# Side-chain substitutions in a nanobody designed against PrtN

Target, the pyocin activator protein PrtN from Gammaproteobacteria: MSAESSNAIDSEIPLGRLASIRARYGELLDLEQLADFYRYPSVHAVRKAHQRGTLPVKLHRFPRKTGFYAKAEDVAKSVDDMIDV

Starting nanobody (VHH): EVQLVESGGGLVQAGGSLRLSCAASGSTSNVILTGWYRQAPGKQRVVVASILNIGLIDYSNSVKGRFTISRDNAKNTVYLQMNSLKPEDTAVYYCWLILAGMPKYWGQGTQVTVSS

A model of the two together, with the target as the first chain:
């Protein structure tokens, strides 16, 4: 790592991908938020993608929460994977 | 199907500037991620810049402060403003985009050559 990297502490340094996703959606994304992020037309389309195995992120159920969620860290990882060819 | 057409490449002296454009046609309303790769002679393709649909922009360290990526959604066009060009920026530049559930789409590339 070059010394120039350490000089990038100004407010112009973009947030990392995970931090940006967390700032917008929080730690967990529900199906509606996943539709928004991945540009699916509806929650139904997200469910269909999950059933087909094409949703880029796995879904979880949590105690005391209704429905399915994805972790923001997994969403961020999915984007990194899309970039890496 | 989506088609991508890059333009704006060419020959430029070191220290100069170029603006690349990438016009997208076809179904583009559901783009998640778009950006630019470059491939120098004899090297693998590397990421130069990217824009996530939520507005997050990333640059490779080699181009930070010199290159600016932007998007005009009304024109379905992504731009790469390249300033302070160096000979090591010489490459074929490809734009790309990703839609959910689809393979990545690539353009045919535009050559950028920076002379010393």
């Amino acid at each position: 790592m070059s010394a120039e990297s350490s000089n990038a502490i100004d407010s112009e340094i973009p947030l990392g991908r995970l931090a940006s996703i967390r700032a917008r959606y929080g730690e967990l994304l529900d199906l509606e938020q996943l539709a928004d992020f991945y540009r699916y037309p509806s929650v139904h389309a997200v469910r269909k993608a999950h059933q087909r195995g094409t949703l880029p992120v796995k879904l979880h159920r949590f105690p005391r929460k209704t429905g399915f969620y994805a972790k923001a860290e997994d969403v961020a990882k999915s984007v990194d994977d899309m970039i890496d060819v | 199907e989506v088609q991508l057409v890059e333009s704006g490449g060419g020959l430029v002296q070191a220290g100069g500037s170029l603006r690349l454009s990438c016009a997208a046609s076809g179904s583009t309303s559901n783009v998640i991620l778009t950006g630019w790769y470059r491939q120098a002679p004899g090297k693998q393709r590397v990421v130069v810049a990217s824009i996530l649909n939520i507005g997050l922009i990333d640059y490779s360290n080699s181009v930070k402060g010199r290159f600016t990526i932007s998007r005009d959604n009304a024109k379905n066009t992504v731009y790469l403003q390249m300033n302070s060009l160096k000979p090591e920026d010489t490459a074929v530049y490809y734009c790309w985009l990703i839609l959910a559930g689809m393979p990545k789409y690539w353009g045919q590339g535009t050559q950028v050559t920076v002379s010393s």

The site is largely helical. Target Ile21, Phe37, Tyr38, Val79, Met82 and Ile83 offer a nonpolar surface, accompanied by the charged Arg17, Arg24, Asp36 and Arg39. The starting binder meets it with all three of its variable loops (CDR1, CDR2 and CDR3) and part of its framework. Residues are numbered sequentially along each chain, not by an antibody scheme.

All structures and changes in binding described here are computed predictions, unconfirmed by measurement. Each trial is compared with the parent sequence, meaning the best design up to that point.

Trial 1. Changing asparagine 30 to threonine in CDR1 and serine 50 to tryptophan in CDR2 leaves the modelled interface about as good as before. Position 30 only grazes target Arg39 in either form. The tryptophan ring rests against target Arg17, Val79 and Ile83, but binder Asp58 loses its salt bridge to Arg17, so gains and losses may cancel. The parent sequence is kept.

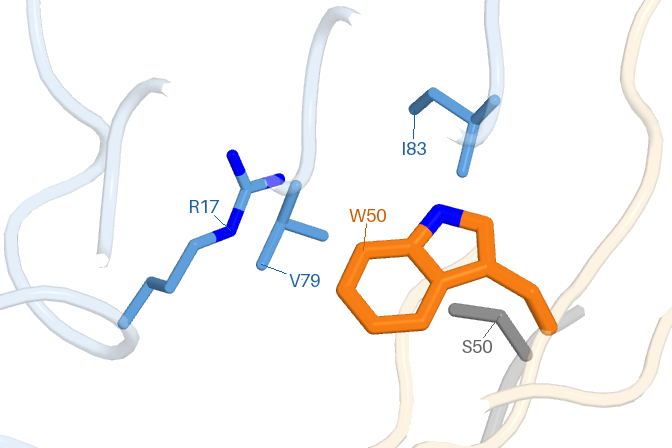
Serine 50 to tryptophan beside target Arg17, Val79 and Ile83, with the old side chain in gray, the new in orange and target residues in blue. Dashes in these pictures mark polar contacts in a single prediction; some don't hold up in repeat predictions, and the text doesn't count them.

Trial 2. Together, asparagine 30 to leucine, asparagine 53 to aspartate and aspartate 58 to glutamate are expected to hurt, and are discarded. The variant cannot be placed reliably on the target. In the parent, CDR2's Asn53 hydrogen-bonds to the backbone of target Phe37. Aspartate lacks the amide donor for such a bond, though the other substitutions could equally be responsible.

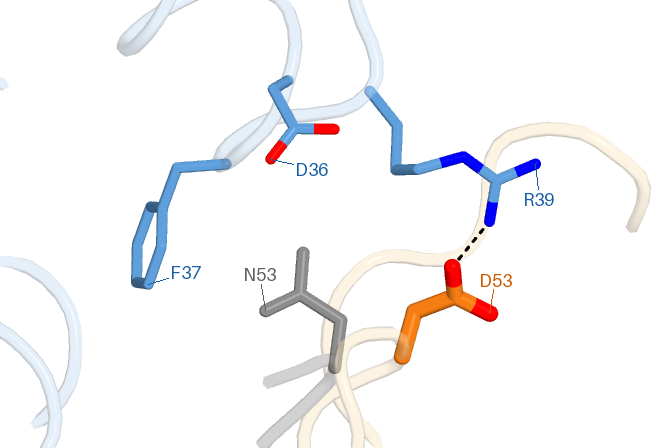
Asparagine 53 to aspartate, with target Asp36, Phe37 and Arg39.

Trial 3. With aspartate 58 to serine in CDR2 and alanine 100 to isoleucine in CDR3, the modelled interface improves. The larger Ile100 keeps alanine's contacts with target Tyr38 and Tyr40 and extends to target Pro56, while Ser58 gives up the salt bridge to target Arg17. Fuller packing against the aromatic rings plausibly outweighs the lost charge pair. Both substitutions enter the parent sequence.

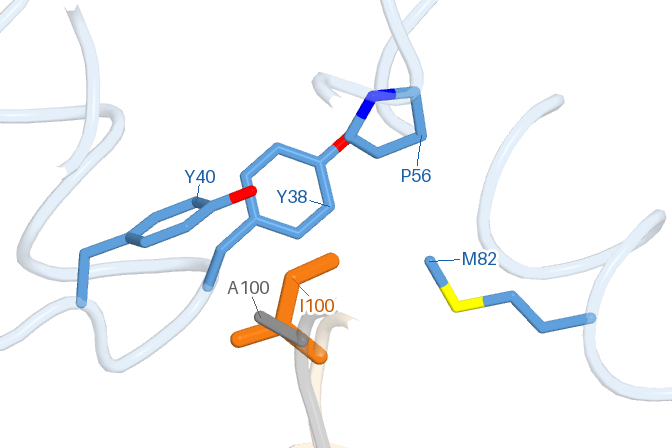
Alanine 100 to isoleucine, with target Tyr38, Tyr40, Pro56 and Met82.

Trial 4. Leucine 52 to phenylalanine, asparagine 53 to arginine and leucine 56 to alanine, all in CDR2, are expected to hurt. Phe52 adds contact with target Ile21. Arg53 forms a salt bridge with target Asp36 but brings its positive charge close to target Arg24 and Arg39. Ala56 surrenders most of leucine's packing along target Gly16, Arg17 and Ser20. Repulsion and lost packing are both plausible costs, and the parent stands.

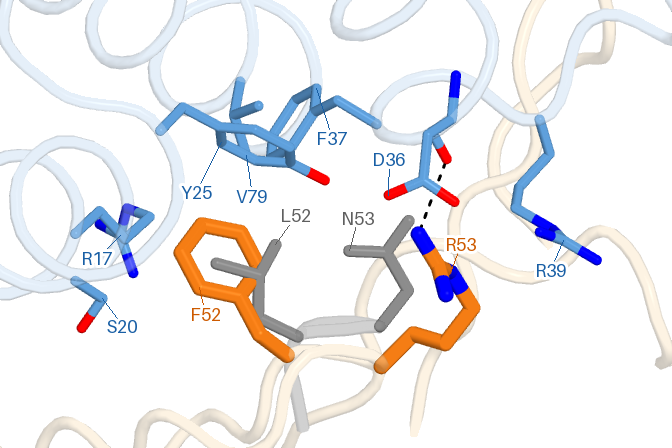
Leucine 52 to phenylalanine and asparagine 53 to arginine, with target residues including Arg17, Asp36, Phe37, Arg39 and Val79.

Trial 5. When serine 50 to tryptophan is paired with lysine 104 to arginine in CDR3, the modelled interface deteriorates. Trp50 lies against target Arg17 and Ile83. Lys104 hydrogen-bonds to the target backbone at Ile83 and Val85, whereas arginine bonds at Met82 and Asp84. Binder Ile54 also loses its hold on target Ser20, Ile21 and Tyr25, suggesting a disturbance across the site. Neither substitution is kept.

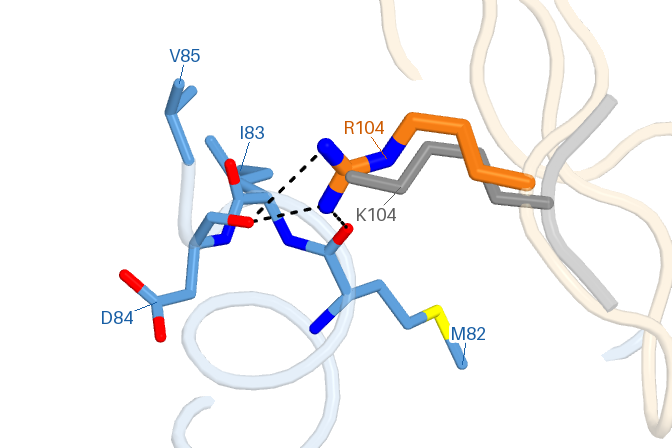
Lysine 104 to arginine, with target Met82, Ile83, Asp84 and Val85.

Trial 6. Serine 29 to proline in CDR1 and leucine 52 to glutamine in CDR2 are expected to hurt greatly, and are rejected. No dependable binding arrangement emerges. Glutamine would put a polar amide where leucine covers target Phe37 and Val79, and proline could distort its loop near target Arg39. Either might account for the result.

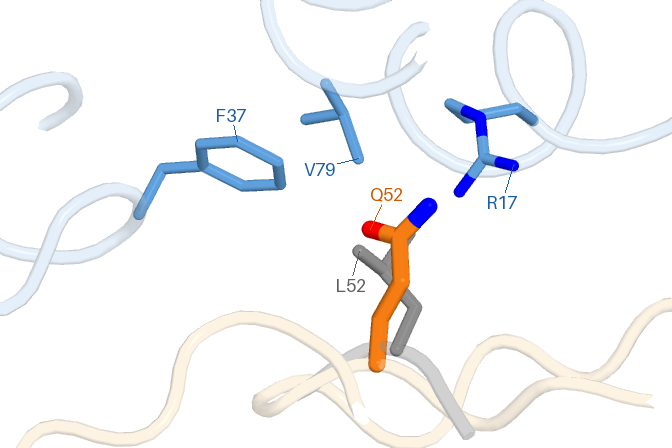
Leucine 52 to glutamine, with target Arg17, Phe37 and Val79.

Trial 7. The modelled interface deteriorates with serine 50 to glutamate and lysine 104 to arginine. Glu50 gains a salt bridge to target Arg17, while Arg104 keeps the backbone bond to target Ile83 but loses the one to Val85. Arginine's presence here and in trial 5 suggests that lysine better suits this stretch of backbone, although it is never changed alone. The parent is retained.

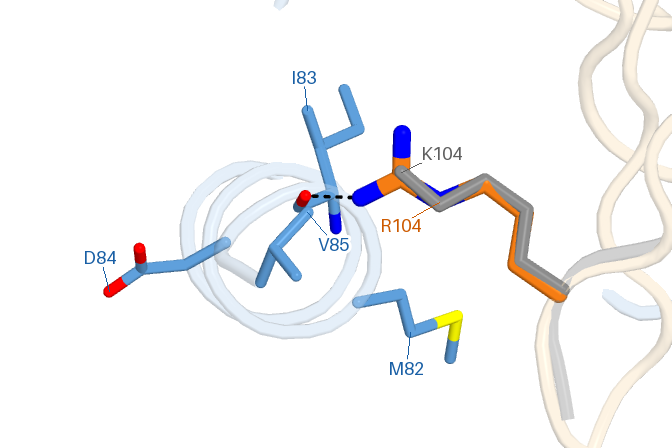
Lysine 104 to arginine beside target Met82, Ile83, Asp84 and Val85, with the old binder laid onto the new pose.

Trial 8. Combining serine 50 to glycine with isoleucine 54 to methionine is expected to hurt severely. The variant's position on the target is uncertain, and it is dropped. In the parent, Ser50 has no consistent target contact, but Ile54 nestles among target Ser20, Ile21, Arg24, Tyr25 and Phe37. A long, flexible methionine may fit there poorly, or glycine may loosen the base of CDR2.

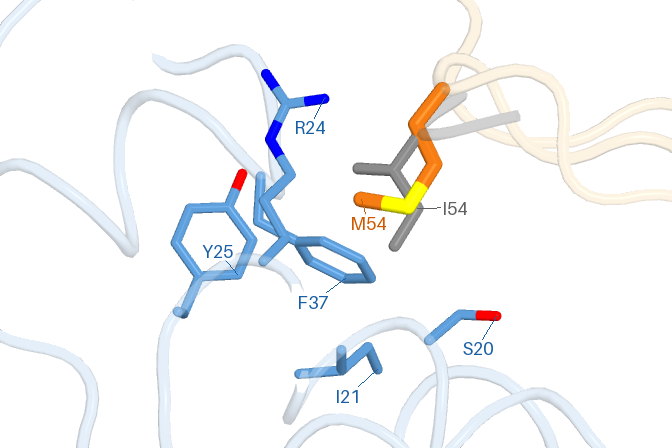
Isoleucine 54 to methionine, with target Ser20, Ile21, Arg24, Tyr25 and Phe37.

Trial 9. With isoleucine 32 to phenylalanine and leucine 33 to arginine in CDR1, the modelled interface deteriorates sharply. No credible complex is obtained, so the parent remains. Its Ile32 touches target Tyr38, Arg39 and Met82, and its Leu33 touches target Ile83. A bulky ring might crowd the first spot, and a charge would be costly to bury at the second.

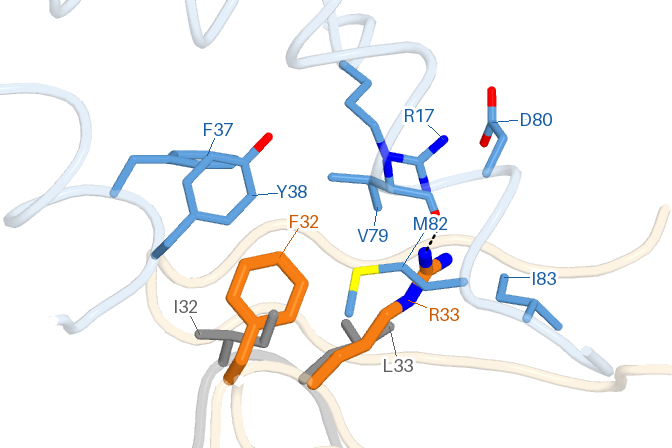
Isoleucine 32 to phenylalanine and leucine 33 to arginine, with target residues including Tyr38, Val79, Met82 and Ile83.

Trial 10. Isoleucine 32 to leucine and asparagine 53 to alanine are expected to help greatly. Leu32 stays against target Tyr38 and Met82 but leaves Arg39. Ala53 still touches Arg39, without asparagine's bond to the target Phe37 backbone. The binder shifts: its framework Tyr37 and Val47 reach target Ile83, and its Ile54 backbone hydrogen-bonds to target Arg24, at the price of some CDR2 packing on target Arg17, Ser20 and Ile21. The gain may come from this reseating, and the pair is carried forward.

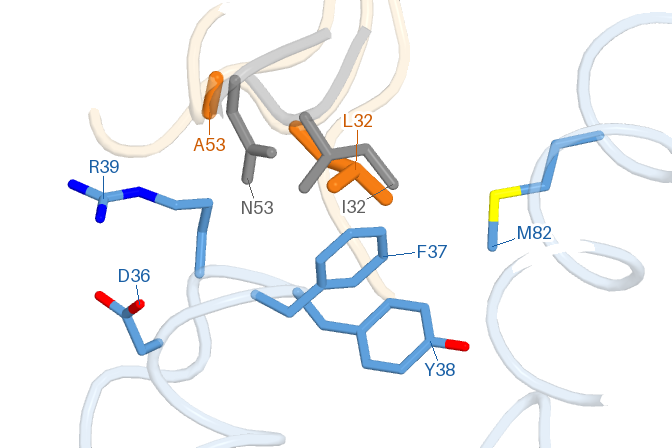
Isoleucine 32 to leucine and asparagine 53 to alanine, with target Asp36, Phe37, Tyr38, Arg39 and Met82.

Trial 11. After isoleucine 54 to valine and leucine 56 to isoleucine in CDR2, the modelled interface improves. The shorter Val54 preserves the backbone bond to target Arg24 and the packing on Arg24 and Phe37. Ile56 reaches target Ile21 as well as Ser20. These compact, branched side chains seem to follow the helix surface more closely, and the variant becomes the parent sequence.

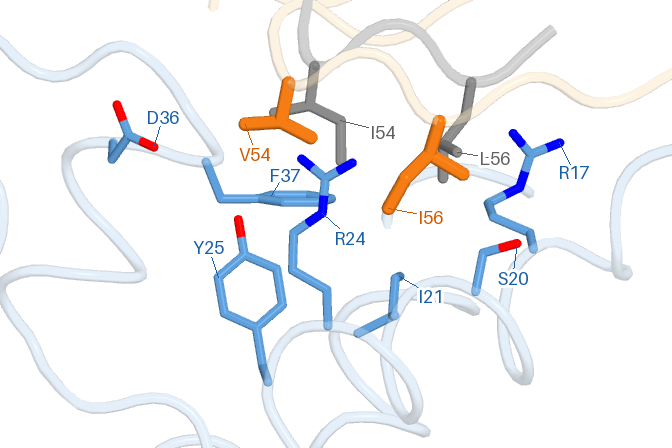
Isoleucine 54 to valine and leucine 56 to isoleucine, with target residues including Ser20, Ile21, Arg24 and Phe37.

Trial 12. Serine 50 to glycine and tyrosine 59 to isoleucine, both in CDR2, are expected to hurt. In the current parent, Ser50 hydrogen-bonds to target Arg17 and Tyr59 lies against target Pro14, a favorable pairing of rings. Neither replacement maintains a contact. Binder Ser58 picks up a bond to Arg17, apparently without compensating, and the variant is set aside.

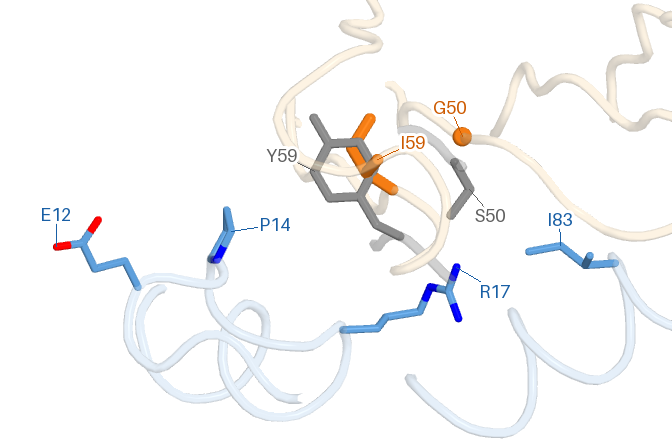
Serine 50 to glycine and tyrosine 59 to isoleucine, with target Glu12, Pro14, Arg17 and Ile83.

Trial 13. The modelled interface deteriorates on changing asparagine 30 to serine, leucine 33 to tyrosine and tyrosine 59 to serine. Position 30 remains peripheral. Tyr33 keeps the packing on target Val79 and Ile83 and adds a hydrogen bond to target Arg17, but binder Lys104 loses a bond to the target Met82 backbone. As in trial 12, position 59 parts from target Pro14, which hints that its ring matters. The parent is unchanged.

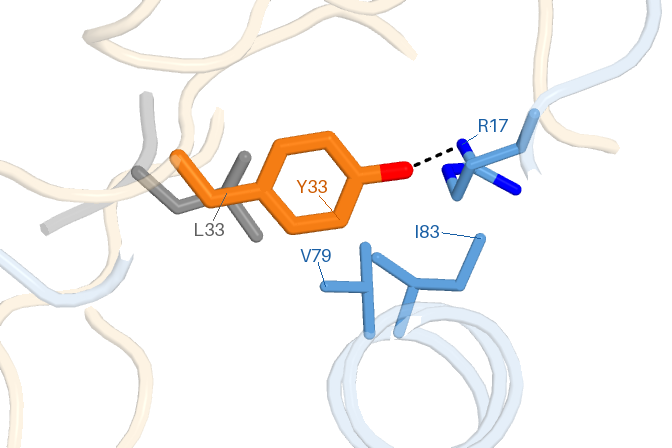
Leucine 33 to tyrosine, with target Arg17, Val79 and Ile83.

Trial 14. Leucine 52 to threonine, glycine 55 to isoleucine and isoleucine 56 to glutamate are expected to hurt badly, and are not adopted. The model finds no trustworthy placement. Threonine would cover less of target Phe37 and Val79, and glutamate would bring charge against target Ile21. Replacing the glycine near target Arg24 could also strain the CDR2 turn.

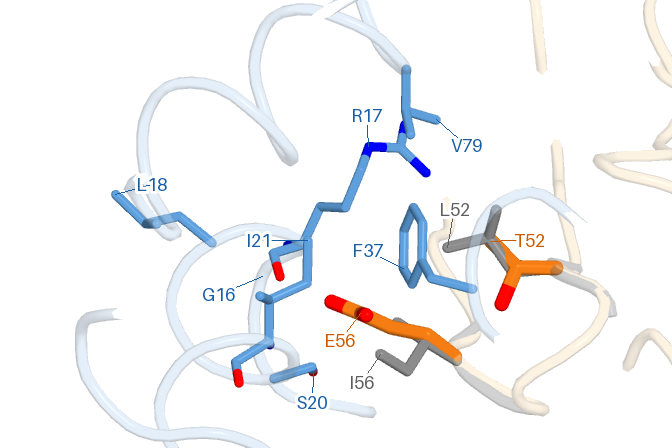
Isoleucine 56 to glutamate and leucine 52 to threonine near target Ser20, Ile21, Phe37 and Val79, with the variant laid onto the earlier design's pose.

Trial 15. With asparagine 30 to aspartate, leucine 33 to isoleucine and leucine 99 to lysine, the modelled interface improves. The contacts at these positions explain little: Asp30 only brushes target Arg39, Ile33 keeps target Ile83 but releases Val79, and CDR3 position 99 stays clear of the target. Their neighbors may supply the gain. Binder Ser29 forms a backbone bond to Arg39, Leu32 reaches target Phe37, and Ile100 exchanges target Pro56 for Met82. All three substitutions are kept.

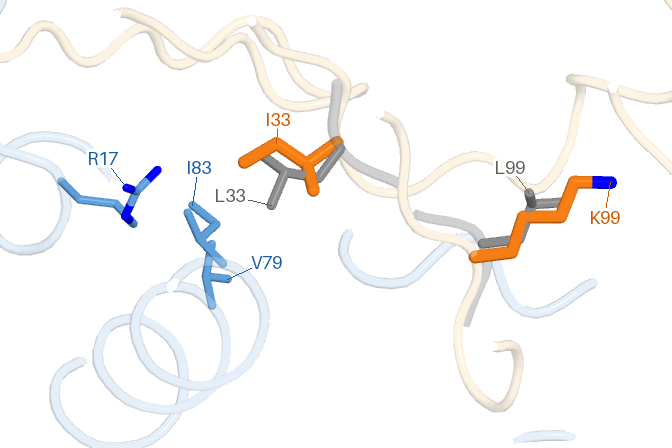
Leucine 33 to isoleucine and leucine 99 to lysine, with target Arg17, Val79 and Ile83.

Trial 16. Isoleucine 33 to methionine with valine 54 to tyrosine is expected to hurt greatly. Met33 reaches target Val79, and Tyr54 lies against target Arg24 and Phe37, but the backbone bond to Arg24 disappears. Binder Leu52, Ile56 and Lys64 lose target Val79, Ile21 and Ile13, respectively. The larger side chains may prop the surfaces apart, and the parent is preferred.

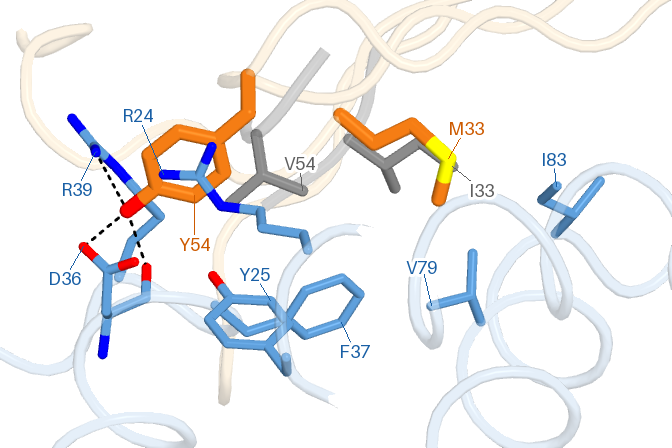
Valine 54 to tyrosine and isoleucine 33 to methionine, with target residues including Arg24, Phe37, Val79 and Ile83.

Trial 17. When serine 58 to arginine accompanies isoleucine 98 to threonine, the modelled interface deteriorates. Arg58 forms a salt bridge with target Asp80 but presses against the like-charged target Arg17, which serine hardly touches. In CDR3, the smaller, polar Thr98 abandons isoleucine's packing on target Met82 and Ile83. Both effects could contribute, and neither substitution is retained.

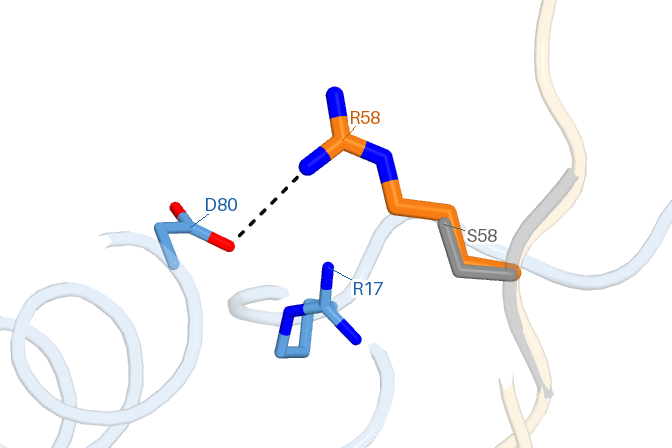
Serine 58 to arginine, with target Arg17 and Asp80.

The best design combines the substitutions of trials 3, 10, 11 and 15. It has a confidently modelled interface and is predicted to bind far better than the starting nanobody.

Final sequence: EVQLVESGGGLVQAGGSLRLSCAASGSTSDVLITGWYRQAPGKQRVVVASILAVGIISYSNSVKGRFTISRDNAKNTVYLQMNSLKPEDTAVYYCWLIKIGMPKYWGQGTQVTVSS

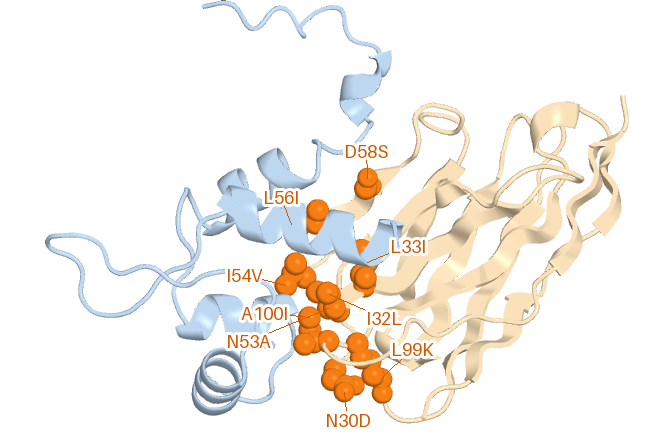
The whole final complex, with the target in pale blue, the binder in pale orange and side chains that differ from the start as orange spheres.

Because every trial combines substitutions, preferences at single positions remain inferences. The predictions favor medium-sized aliphatic side chains over the target's nonpolar surface. Binder Leu32, Ile33, Leu52, Ile98 and Ile100 together cover target Phe37, Tyr38, Tyr40, Val79, Met82 and Ile83, with binder Val47 and Trp96 also closing on Ile83. In CDR2, they favor a small, uncharged residue at 53, compact branched residues at 54 and 56, and a tyrosine at 59 against target Pro14. The favored hydrogen bonds involve backbone atoms, linking binder Ser29 to target Arg39, Val54 to target Arg24, and the Lys104 side chain to target Ile83 and Val85.

The predictions disfavor variants with bulky or long side chains at binder positions 32, 33 and 54, polar replacements at 52, 56 and 98, or arginine at 104. They also argue against placing positive charge beside the target's arginines. No variant that adds a salt bridge comes out ahead, so the modelled site appears to reward close nonpolar fit more than additional charge pairs.